Designing a minibinder against a Crp/Fnr family regulator

How can a small helical protein cover a patch of greasy side chains while accommodating the charges around it? That is the problem posed by this site on a Crp/Fnr family transcription regulator from Alphaproteobacteria. Its mostly helical surface mixes leucine, isoleucine and valine with aspartate, glutamate and arginine. All structures and binding effects described here are computed, and none is measured.

Target sequence: MAIDALVKPLMNVAIFQGLKPLQITEIARRAERVVYRPGQAIIEEDVDGDAAVLIVSGDAVRISGPGCEGAPREIAQGALLGEMAMLIETQHSSTVIARGSVRALRITRADLHAQMEEDPAVADHFVGKITGRLTRLAQELRTVDATLGGGQENLADATVH

Starting binder: DEAEEILEKAFKSSNPRLREAAYYFYFFLIYYPSSSRNREEAEELSRELMELFREFLDEEENQ

Computed backbone of the complex, before any changes:
């Protein structure tokens, strides 16, 4: 698949939304194309991660971690798995298995870090996205704390997701 | 330093939202200096978040 065909799938990923096409093209150029065979783990719970994995095509299923208590969860095409592992040193919190042949892009932390060092606008982008998430989450935590006795239903809904 | 101690505890919190916030705060602290963001605003945000983390972590320890 040509790099041009990867730009739109990448642009649709929430954390990448707002990057310019040339910046997305550079992410695609640095990324490693991989194919997972049926049964292969794409990410593994409690294993150190060094990359996020974008599902380009194929069937994958999350079999452990948050949200899997009732049954395995199907992974949609275009999902970015292990997002935090491309940003910081961390362990994956879930296991996702390829059910069929899965075509994916691996976006490594090392490559993303190098791109941010080479292009401050890319650094501004990810810092901005993460700061936005952080401030919204802090507001949610303060709101839940302030209304804990009176907001039972909202708390229960928030904690499920 | 003080942020590192708070983050180590927050990463292990039983509250998944606090763990998620800790990951975002960790990324912010690493990469904020490489961005063009106003330093004074970043320091103020850091103080507010550390206070928030302390409050939730103290509550976990006092159960």
């Amino acid at each position: 698949m040509a790099i041009d065909a990867l730009v739109k799938p990448l642009m649709n990923v929430a954390i990448f939304q707002g990057l310019k096409p040339l910046q997305i093209t550079e992410i695609a150029r640095r990324a490693e194309r991989v194919v997972y065979r049926p049964g292969q783990a794409i990410i593994e719970e409690d294993v150190d991660g060094d990359a996020a994995v974008l599902i380009v095509s194929g069937d994958a299923v999350r079999i452990s971690g948050p949200g899997c208590e009732g049954a395995p969860r199907e992974i949609a095409q275009g999902a970015l798995l292990g997002e935090m592992a491309m940003l910081i040193e961390t362990q994956h919190s879930s296991t996702v298995i390829a059910r069929g042949s899965v075509r994916a892009l691996r976006i490594t932390r090392a490559d993303l870090h190098a791109q941010m060092e080479e292009d401050p606008a890319v650094a501004d982008h990810f810092v901005g996205k993460i700061t936005g998430r952080l401030t919204r989450l802090a507001q949610e935590l303060r709101t839940v704390d302030a209304t804990l006795g009176g907001g039972q239903e909202n708390l229960a809904d928030a904690t499920v997701h | 330093d003080e942020a590192e101690e708070i983050l180590e505890k927050a990463f292990k919190s039983s509250n998944p939202r606090l763990r998620e916030a800790a990951y975002y705060f960790y990324f912010f602290l690493i990469y904020y200096p490489s961005s063009s963001r106003n330093r004074e605003e970043a320091e103020e945000l850091s103080r507010e978040l550390m206070e928030l983390f302390r409050e939730f972590l103290d509550e976990e320890e006092n159960q």

The binder meets the target through helices 2 and 3 and the loop between them. Residues numbered up to 63 below are the binder's, and all higher numbers refer to the target. Each design is made from, and compared with, the best so far, called the template.

Glu59, in binder helix 3, lies near the like-charged target residue Asp145. What does Glu59→Arg do?

Prediction: Affinity is about the same, and the template stays. Arg59 forms a salt bridge with Asp145, but water may screen this pair enough that it adds little.

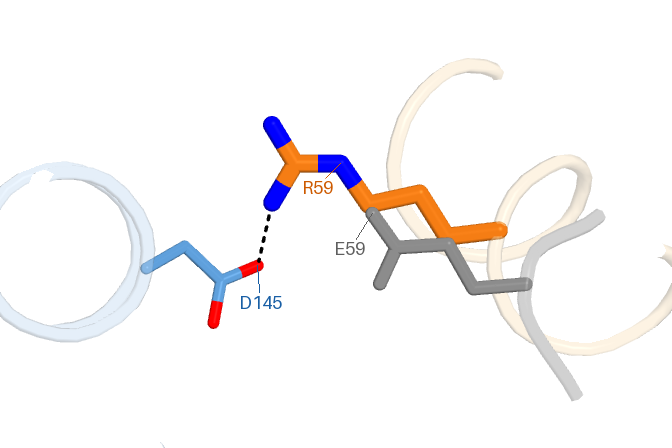
Glu59→Arg beside Asp145, with the old side chain gray, the new one orange and target residues blue. The close-ups each come from a single predicted structure, whose polar contacts are dashed; the text goes by what most predictions agree on, which may be fewer bonds.

Leu49, also in helix 3, rests against Leu134. How does Leu49→Asp fare?

Prediction: The design binds far more weakly and is dropped. No reliable bound arrangement emerges. A carboxylate pressed against leucine would probably give up water without gaining a polar partner.

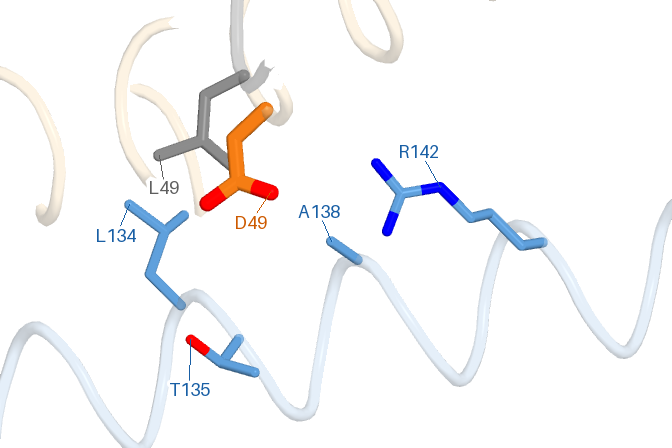
Leu49→Asp with target Leu134, Thr135, Ala138 and Arg142.

In helix 2, Glu20 lies against Leu137. What follows from Glu20→Thr?

Prediction: Affinity increases, and this design becomes the template. Thr20 keeps the Leu137 contact. A short, neutral side chain with a methyl group plausibly suits that leucine better than an acid does.

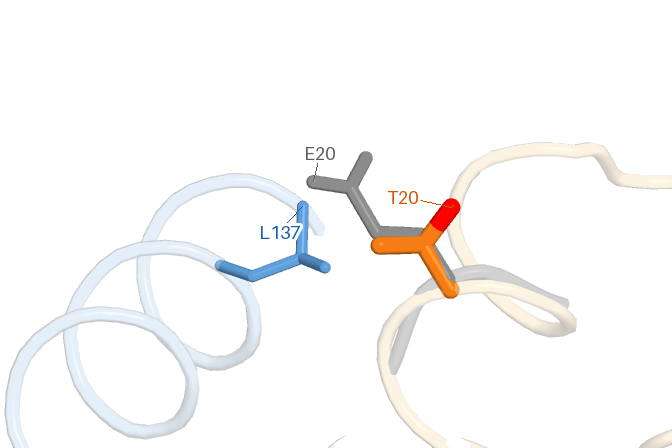
Glu20→Thr beside target Leu137.

Phe25 touches Leu134, while Phe27 nestles among Leu87, Ile88, Met116, Phe126, Val127 and Ile130. Tyr31 meets His113 and Met116, and loop residue Ser36 hydrogen-bonds to Asp124. What happens with Phe25→Val, Phe27→Val, Tyr31→Met and Ser36→Lys together?

Prediction: The complex is greatly destabilized, so none is kept. The binder shifts. Val25 still reaches Leu134, but Val27 retains only Ile88, and Met31 and Lys36 have no stable partners. Emptying the Phe27 pocket and losing the Asp124 bonds are plausible causes, though neither is tested alone.

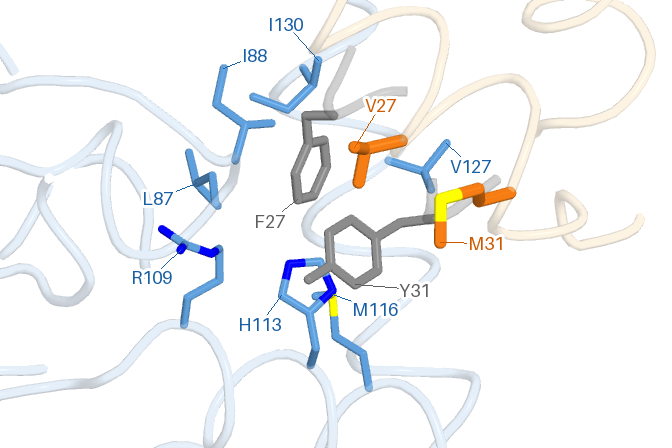
Phe27→Val and Tyr31→Met with target Leu87, Ile88, His113, Met116, Val127 and Ile130.

Tyr31, in helix 2, leans on His113 and Met116. What is the effect of Tyr31→Glu alone?

Prediction: The design binds more weakly, and tyrosine stays. Glu31 keeps both neighbors and hydrogen-bonds to His113, while Ser35 loses Val127. The cost of placing a charge beside nonpolar Met116 may outweigh that bond.

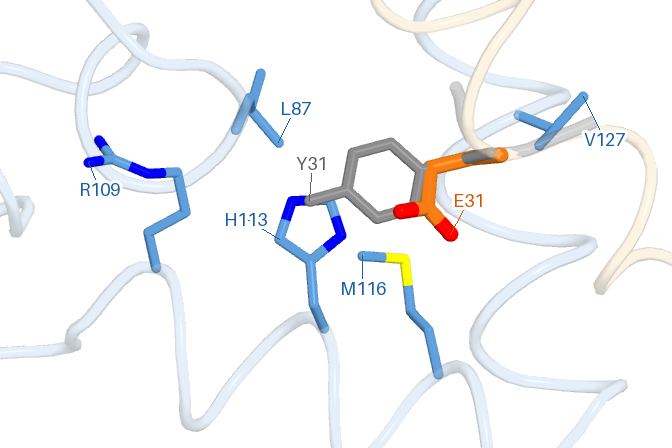
Tyr31→Glu with target Leu87, Arg109, His113, Met116 and Val127.

Tyr24, in helix 2, spans Met84, Ile130, Arg133, Leu134 and Leu137, and its neighbor Phe25 touches Leu134. How does the complex respond to Tyr24→Arg with Phe25→Val?

Prediction: Affinity decreases sharply, and both are discarded. The binder has no dependable placement. Arg24 would bring positive charge into a greasy patch beside Arg133, a likely penalty, although the smaller Val25 may contribute.

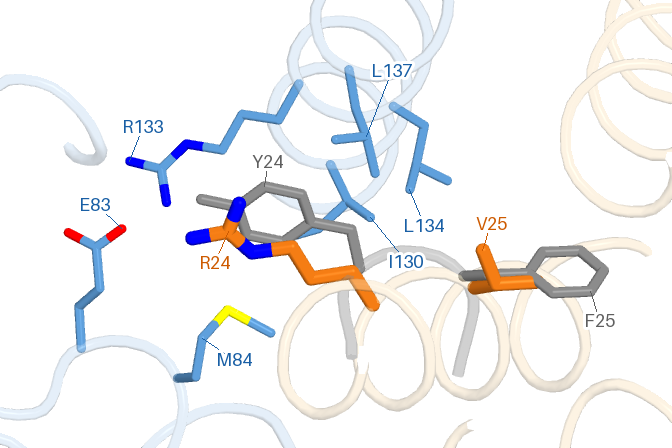
Tyr24→Arg and Phe25→Val with target Met84, Ile130, Arg133, Leu134 and Leu137.

Tyr31 contacts His113 and Met116, and loop residue Ser35 contacts Asp124 and Val127. In helix 3, Leu52 meets Ala138 and Arg142, and Phe56 meets Leu141. What comes of combining Tyr31→Phe, Ser35→Arg, Leu52→Lys and Phe56→Glu?

Prediction: Binding is much weaker, leaving the template as it is. The model gives no trustworthy complex. New charges beside nonpolar residues, with Lys52 also facing Arg142, could be responsible, but the mutations cannot be separated.

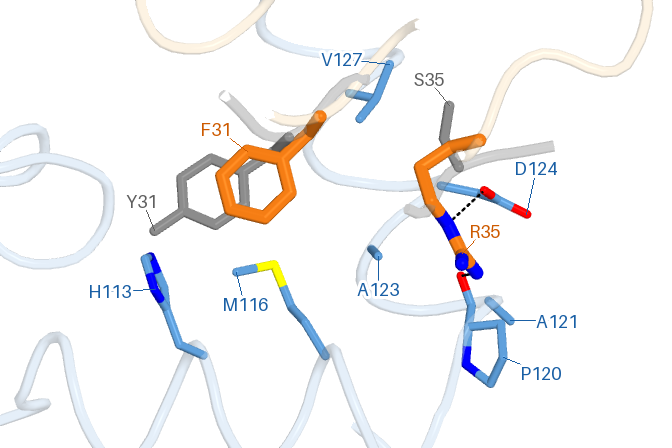
Tyr31→Phe and Ser35→Arg with target His113, Met116, Ala123, Asp124 and Val127.

Leu49 is still in contact with Leu134. What about Leu49→Ala?

Prediction: Affinity holds roughly steady, and leucine is retained. Ala49 only grazes Leu134, while Phe28 and Arg37 pick up Thr131 and Thr20 reaches Ala158, perhaps compensating. This suggests that the earlier aspartate was costly more for its charge than for its lost bulk.

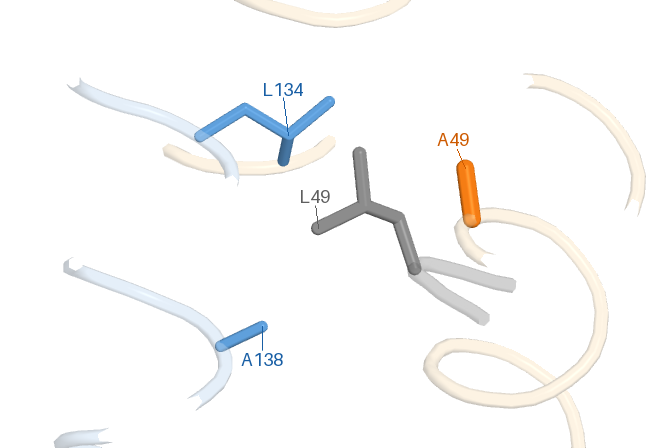
Leu49→Ala with target Leu134 and Ala138.

Phe56 rests on Leu141, and Glu59 has no lasting target contact in this template. What do Phe56→Trp and Glu59→Leu do together?

Prediction: They destabilize the complex and are not carried forward. Trp56 stays on Leu141, and Leu59 merely brushes Asp145. Tyr23 gains Thr90 and Phe53 gains Leu134, but Ala21 loses Leu137 and Ser35 loses Val127. Extra nonpolar bulk may fit poorly near Asp145, though the contacts give no clear explanation.

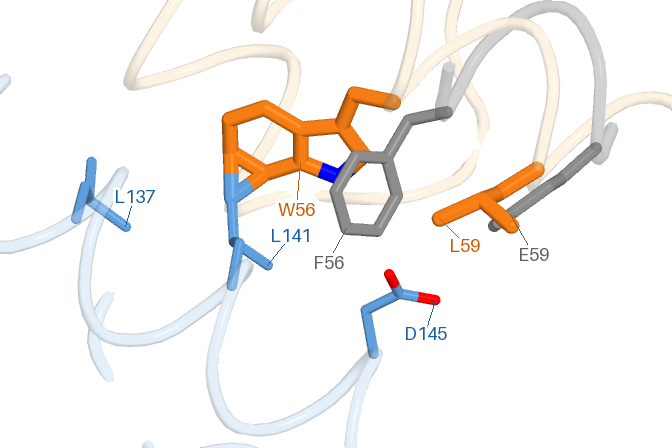
Phe56→Trp and Glu59→Leu with target Leu137, Leu141 and Asp145.

Ala3, in helix 1, makes no regular contact with the target, whereas Leu49 touches Leu134. How does Ala3→Leu with Leu49→Met compare?

Prediction: This design binds more tightly and is the new template. Leu3 stays off the interface, and Met49 keeps Leu134. Leu45 now reaches Leu134 too, and Arg37 meets Thr131. Flexible methionine may let this region settle more closely, but an indirect effect of Leu3 cannot be excluded.

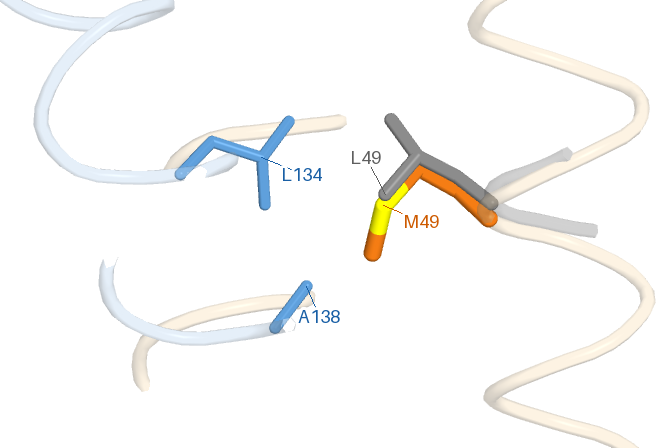
Leu49→Met with target Leu134 and Ala138.

Leu45, in helix 3, now touches Leu134, and Glu59 again sits near Asp145. What results from Leu45→Phe with Glu59→Arg?

Prediction: There is little change in affinity, so neither is adopted. Phe45 covers Thr131 as well as Leu134, and Arg59 pairs with Asp145. Phe28 gains Thr131 as Arg37 loses it, so some of the new packing may simply replace old packing.

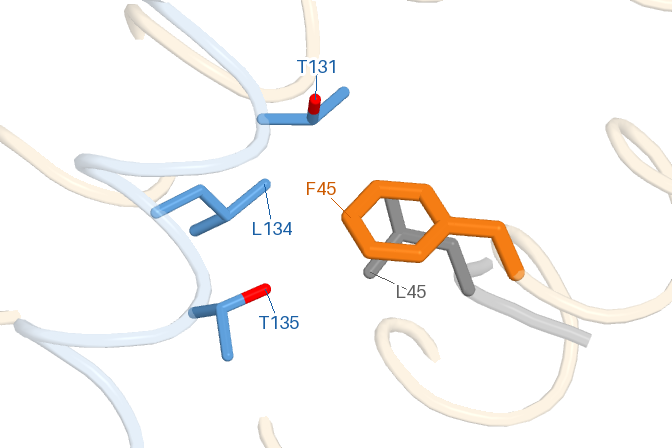
Leu45→Phe with target Thr131, Leu134 and Thr135.

Tyr26, in helix 2, lies on the target loop residue Ile88. What is the consequence of Tyr26→Ala?

Prediction: The design binds about as tightly, and the template stands. Ala26 scarcely reaches Ile88, and Phe27 loses that contact too. Packing on this loop residue apparently contributes little.

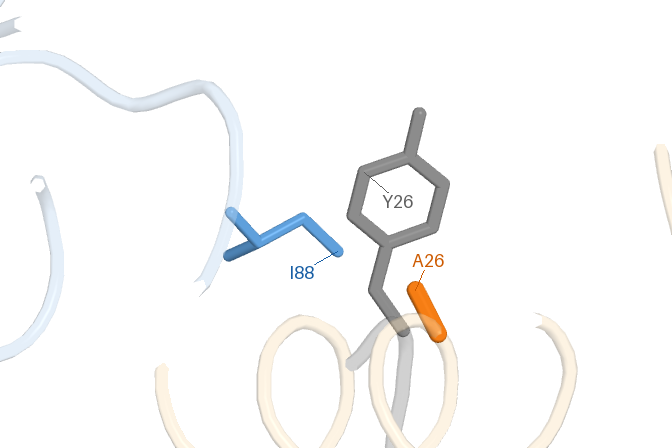
Tyr26→Ala beside target Ile88.

Tyr26 touches Ile88, Leu45 touches Leu134, Leu52 meets Ala138 and Arg142, and Phe56 meets Leu141 and Asp145. What happens when Tyr26→Ala, Leu45→Phe, Leu52→Val and Phe56→Gln are combined?

Prediction: The complex is stabilized, and all four enter the template. Ala26 hardly touches Ile88, Phe45 spans Thr131 and Leu134, and Val52 keeps leucine's partners. Gln56 lies against Leu141 and hydrogen-bonds to its backbone. Elsewhere, Pro16 gains Leu155 and Phe28 gains Thr131. Since Ala26 and Phe45 appeared in designs with unchanged predicted affinity, a better fit at positions 52 and 56 is a reasonable guess, but the benefit may need the combination.

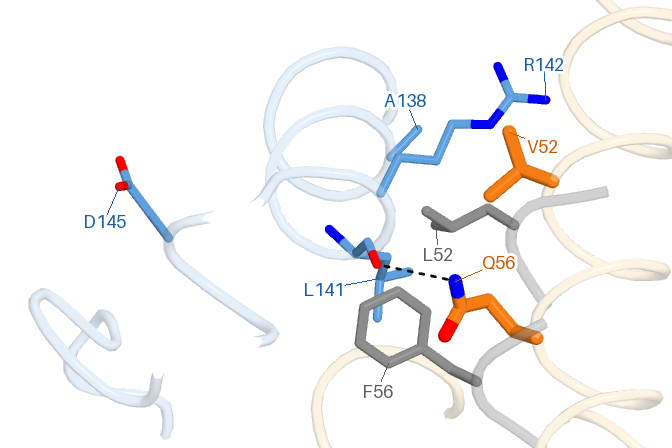
Leu52→Val and Phe56→Gln with target Ala138, Leu141, Arg142 and Asp145.

Arg17, in helix 2, forms a salt bridge with Glu140 and lies along Leu137, Leu141 and Leu155. How does Arg17→Lys perform?

Prediction: Affinity is essentially unchanged, and arginine remains. Lys17 loses Leu155 but preserves the other contacts, including the salt bridge. Either residue seems able to supply a nonpolar stem with a positive tip.

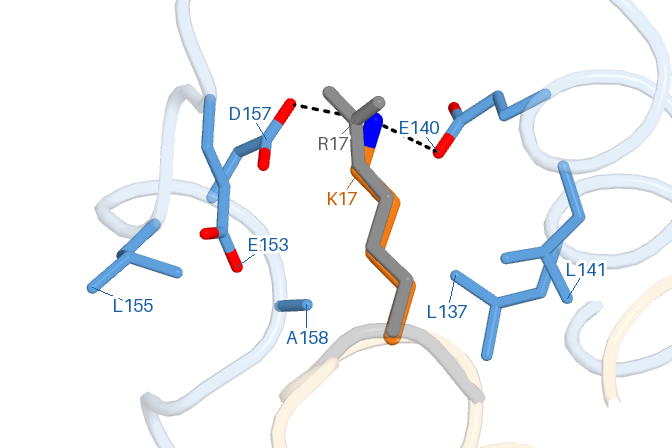
Arg17→Lys with target Leu137, Glu140, Leu141 and Leu155.

Phe28, in helix 2, contacts Val127 and Thr131. What does Phe28→His change?

Prediction: Binding is comparable, so phenylalanine stays. His28 keeps Thr131 and lets go of Val127. A more polar ring is probably acceptable beside threonine's hydroxyl.

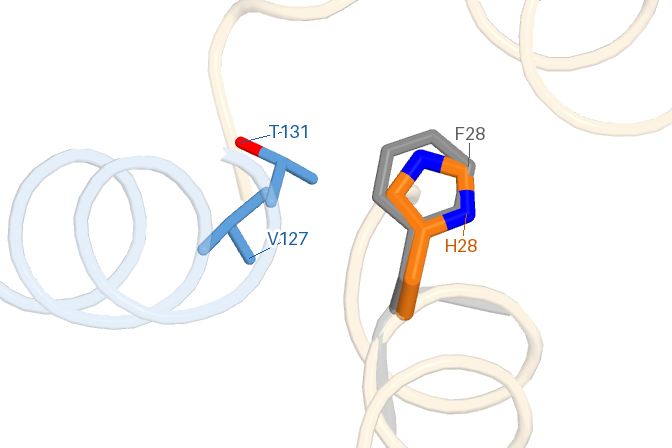
Phe28→His with target Val127 and Thr131.

Glu5, in helix 1, has no consistent target partner, while Tyr31 hydrogen-bonds to His113 and leans on it and Met116. What follows from Glu5→Arg with Tyr31→Met?

Prediction: The complex is about as stable, and the template is unchanged. Arg5 also stays clear of the target. Met31 loses the hydrogen bond but packs against His113, Met116 and Val127. Alongside the glutamate result, this suggests that uncharged packing matters more here than a ring or a hydrogen bond.

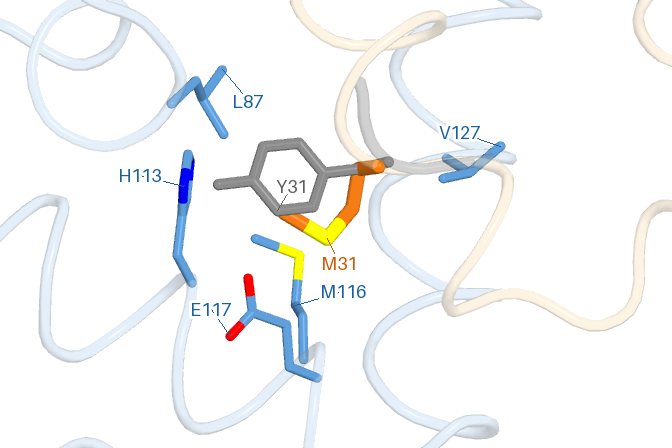
Tyr31→Met with target Leu87, His113, Met116, Glu117 and Val127.

The best design overall carries Ala3→Leu, Glu20→Thr, Tyr26→Ala, Leu45→Phe, Leu49→Met, Leu52→Val and Phe56→Gln. It is predicted to bind far more tightly than the starting binder, with a confidently modelled interface.

Final binder: DELEEILEKAFKSSNPRLRTAAYYFAFFLIYYPSSSRNREEAEEFSREMMEVFREQLDEEENQ

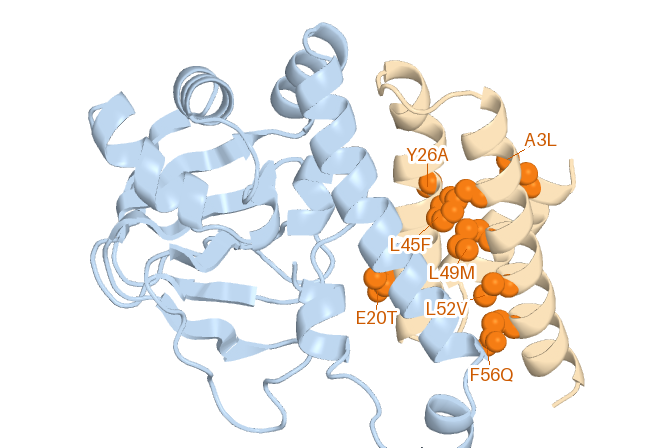
The final complex, with the target pale blue, the binder pale orange and side chains that differ from the start as orange spheres.

What does this target want from a binder? The predictions favor an aromatic center on helix 2, with Tyr24 over Ile130, Leu134 and Leu137, and Phe27 in the pocket around Met116 and Phe126. Evidence for both comes from their contacts and from designs with several mutations. Around them, the predictions favor threonine over glutamate at 20, an uncharged packing residue at 31, and a nonpolar residue at 49. The best design also has Phe45 against Leu134, compact Val52 against Ala138, and Gln56 bonded to the Leu141 backbone. It retains a positive residue at 17 for Glu140 and Ser36 for Asp124.

Positions 26 and 28 are more forgiving, and a salt bridge from 59 brings no predicted gain. The changes to avoid are acids at 31 or 49 and, less certainly, shrinking Phe27, putting charge at 24, or adding greasy bulk near Asp145.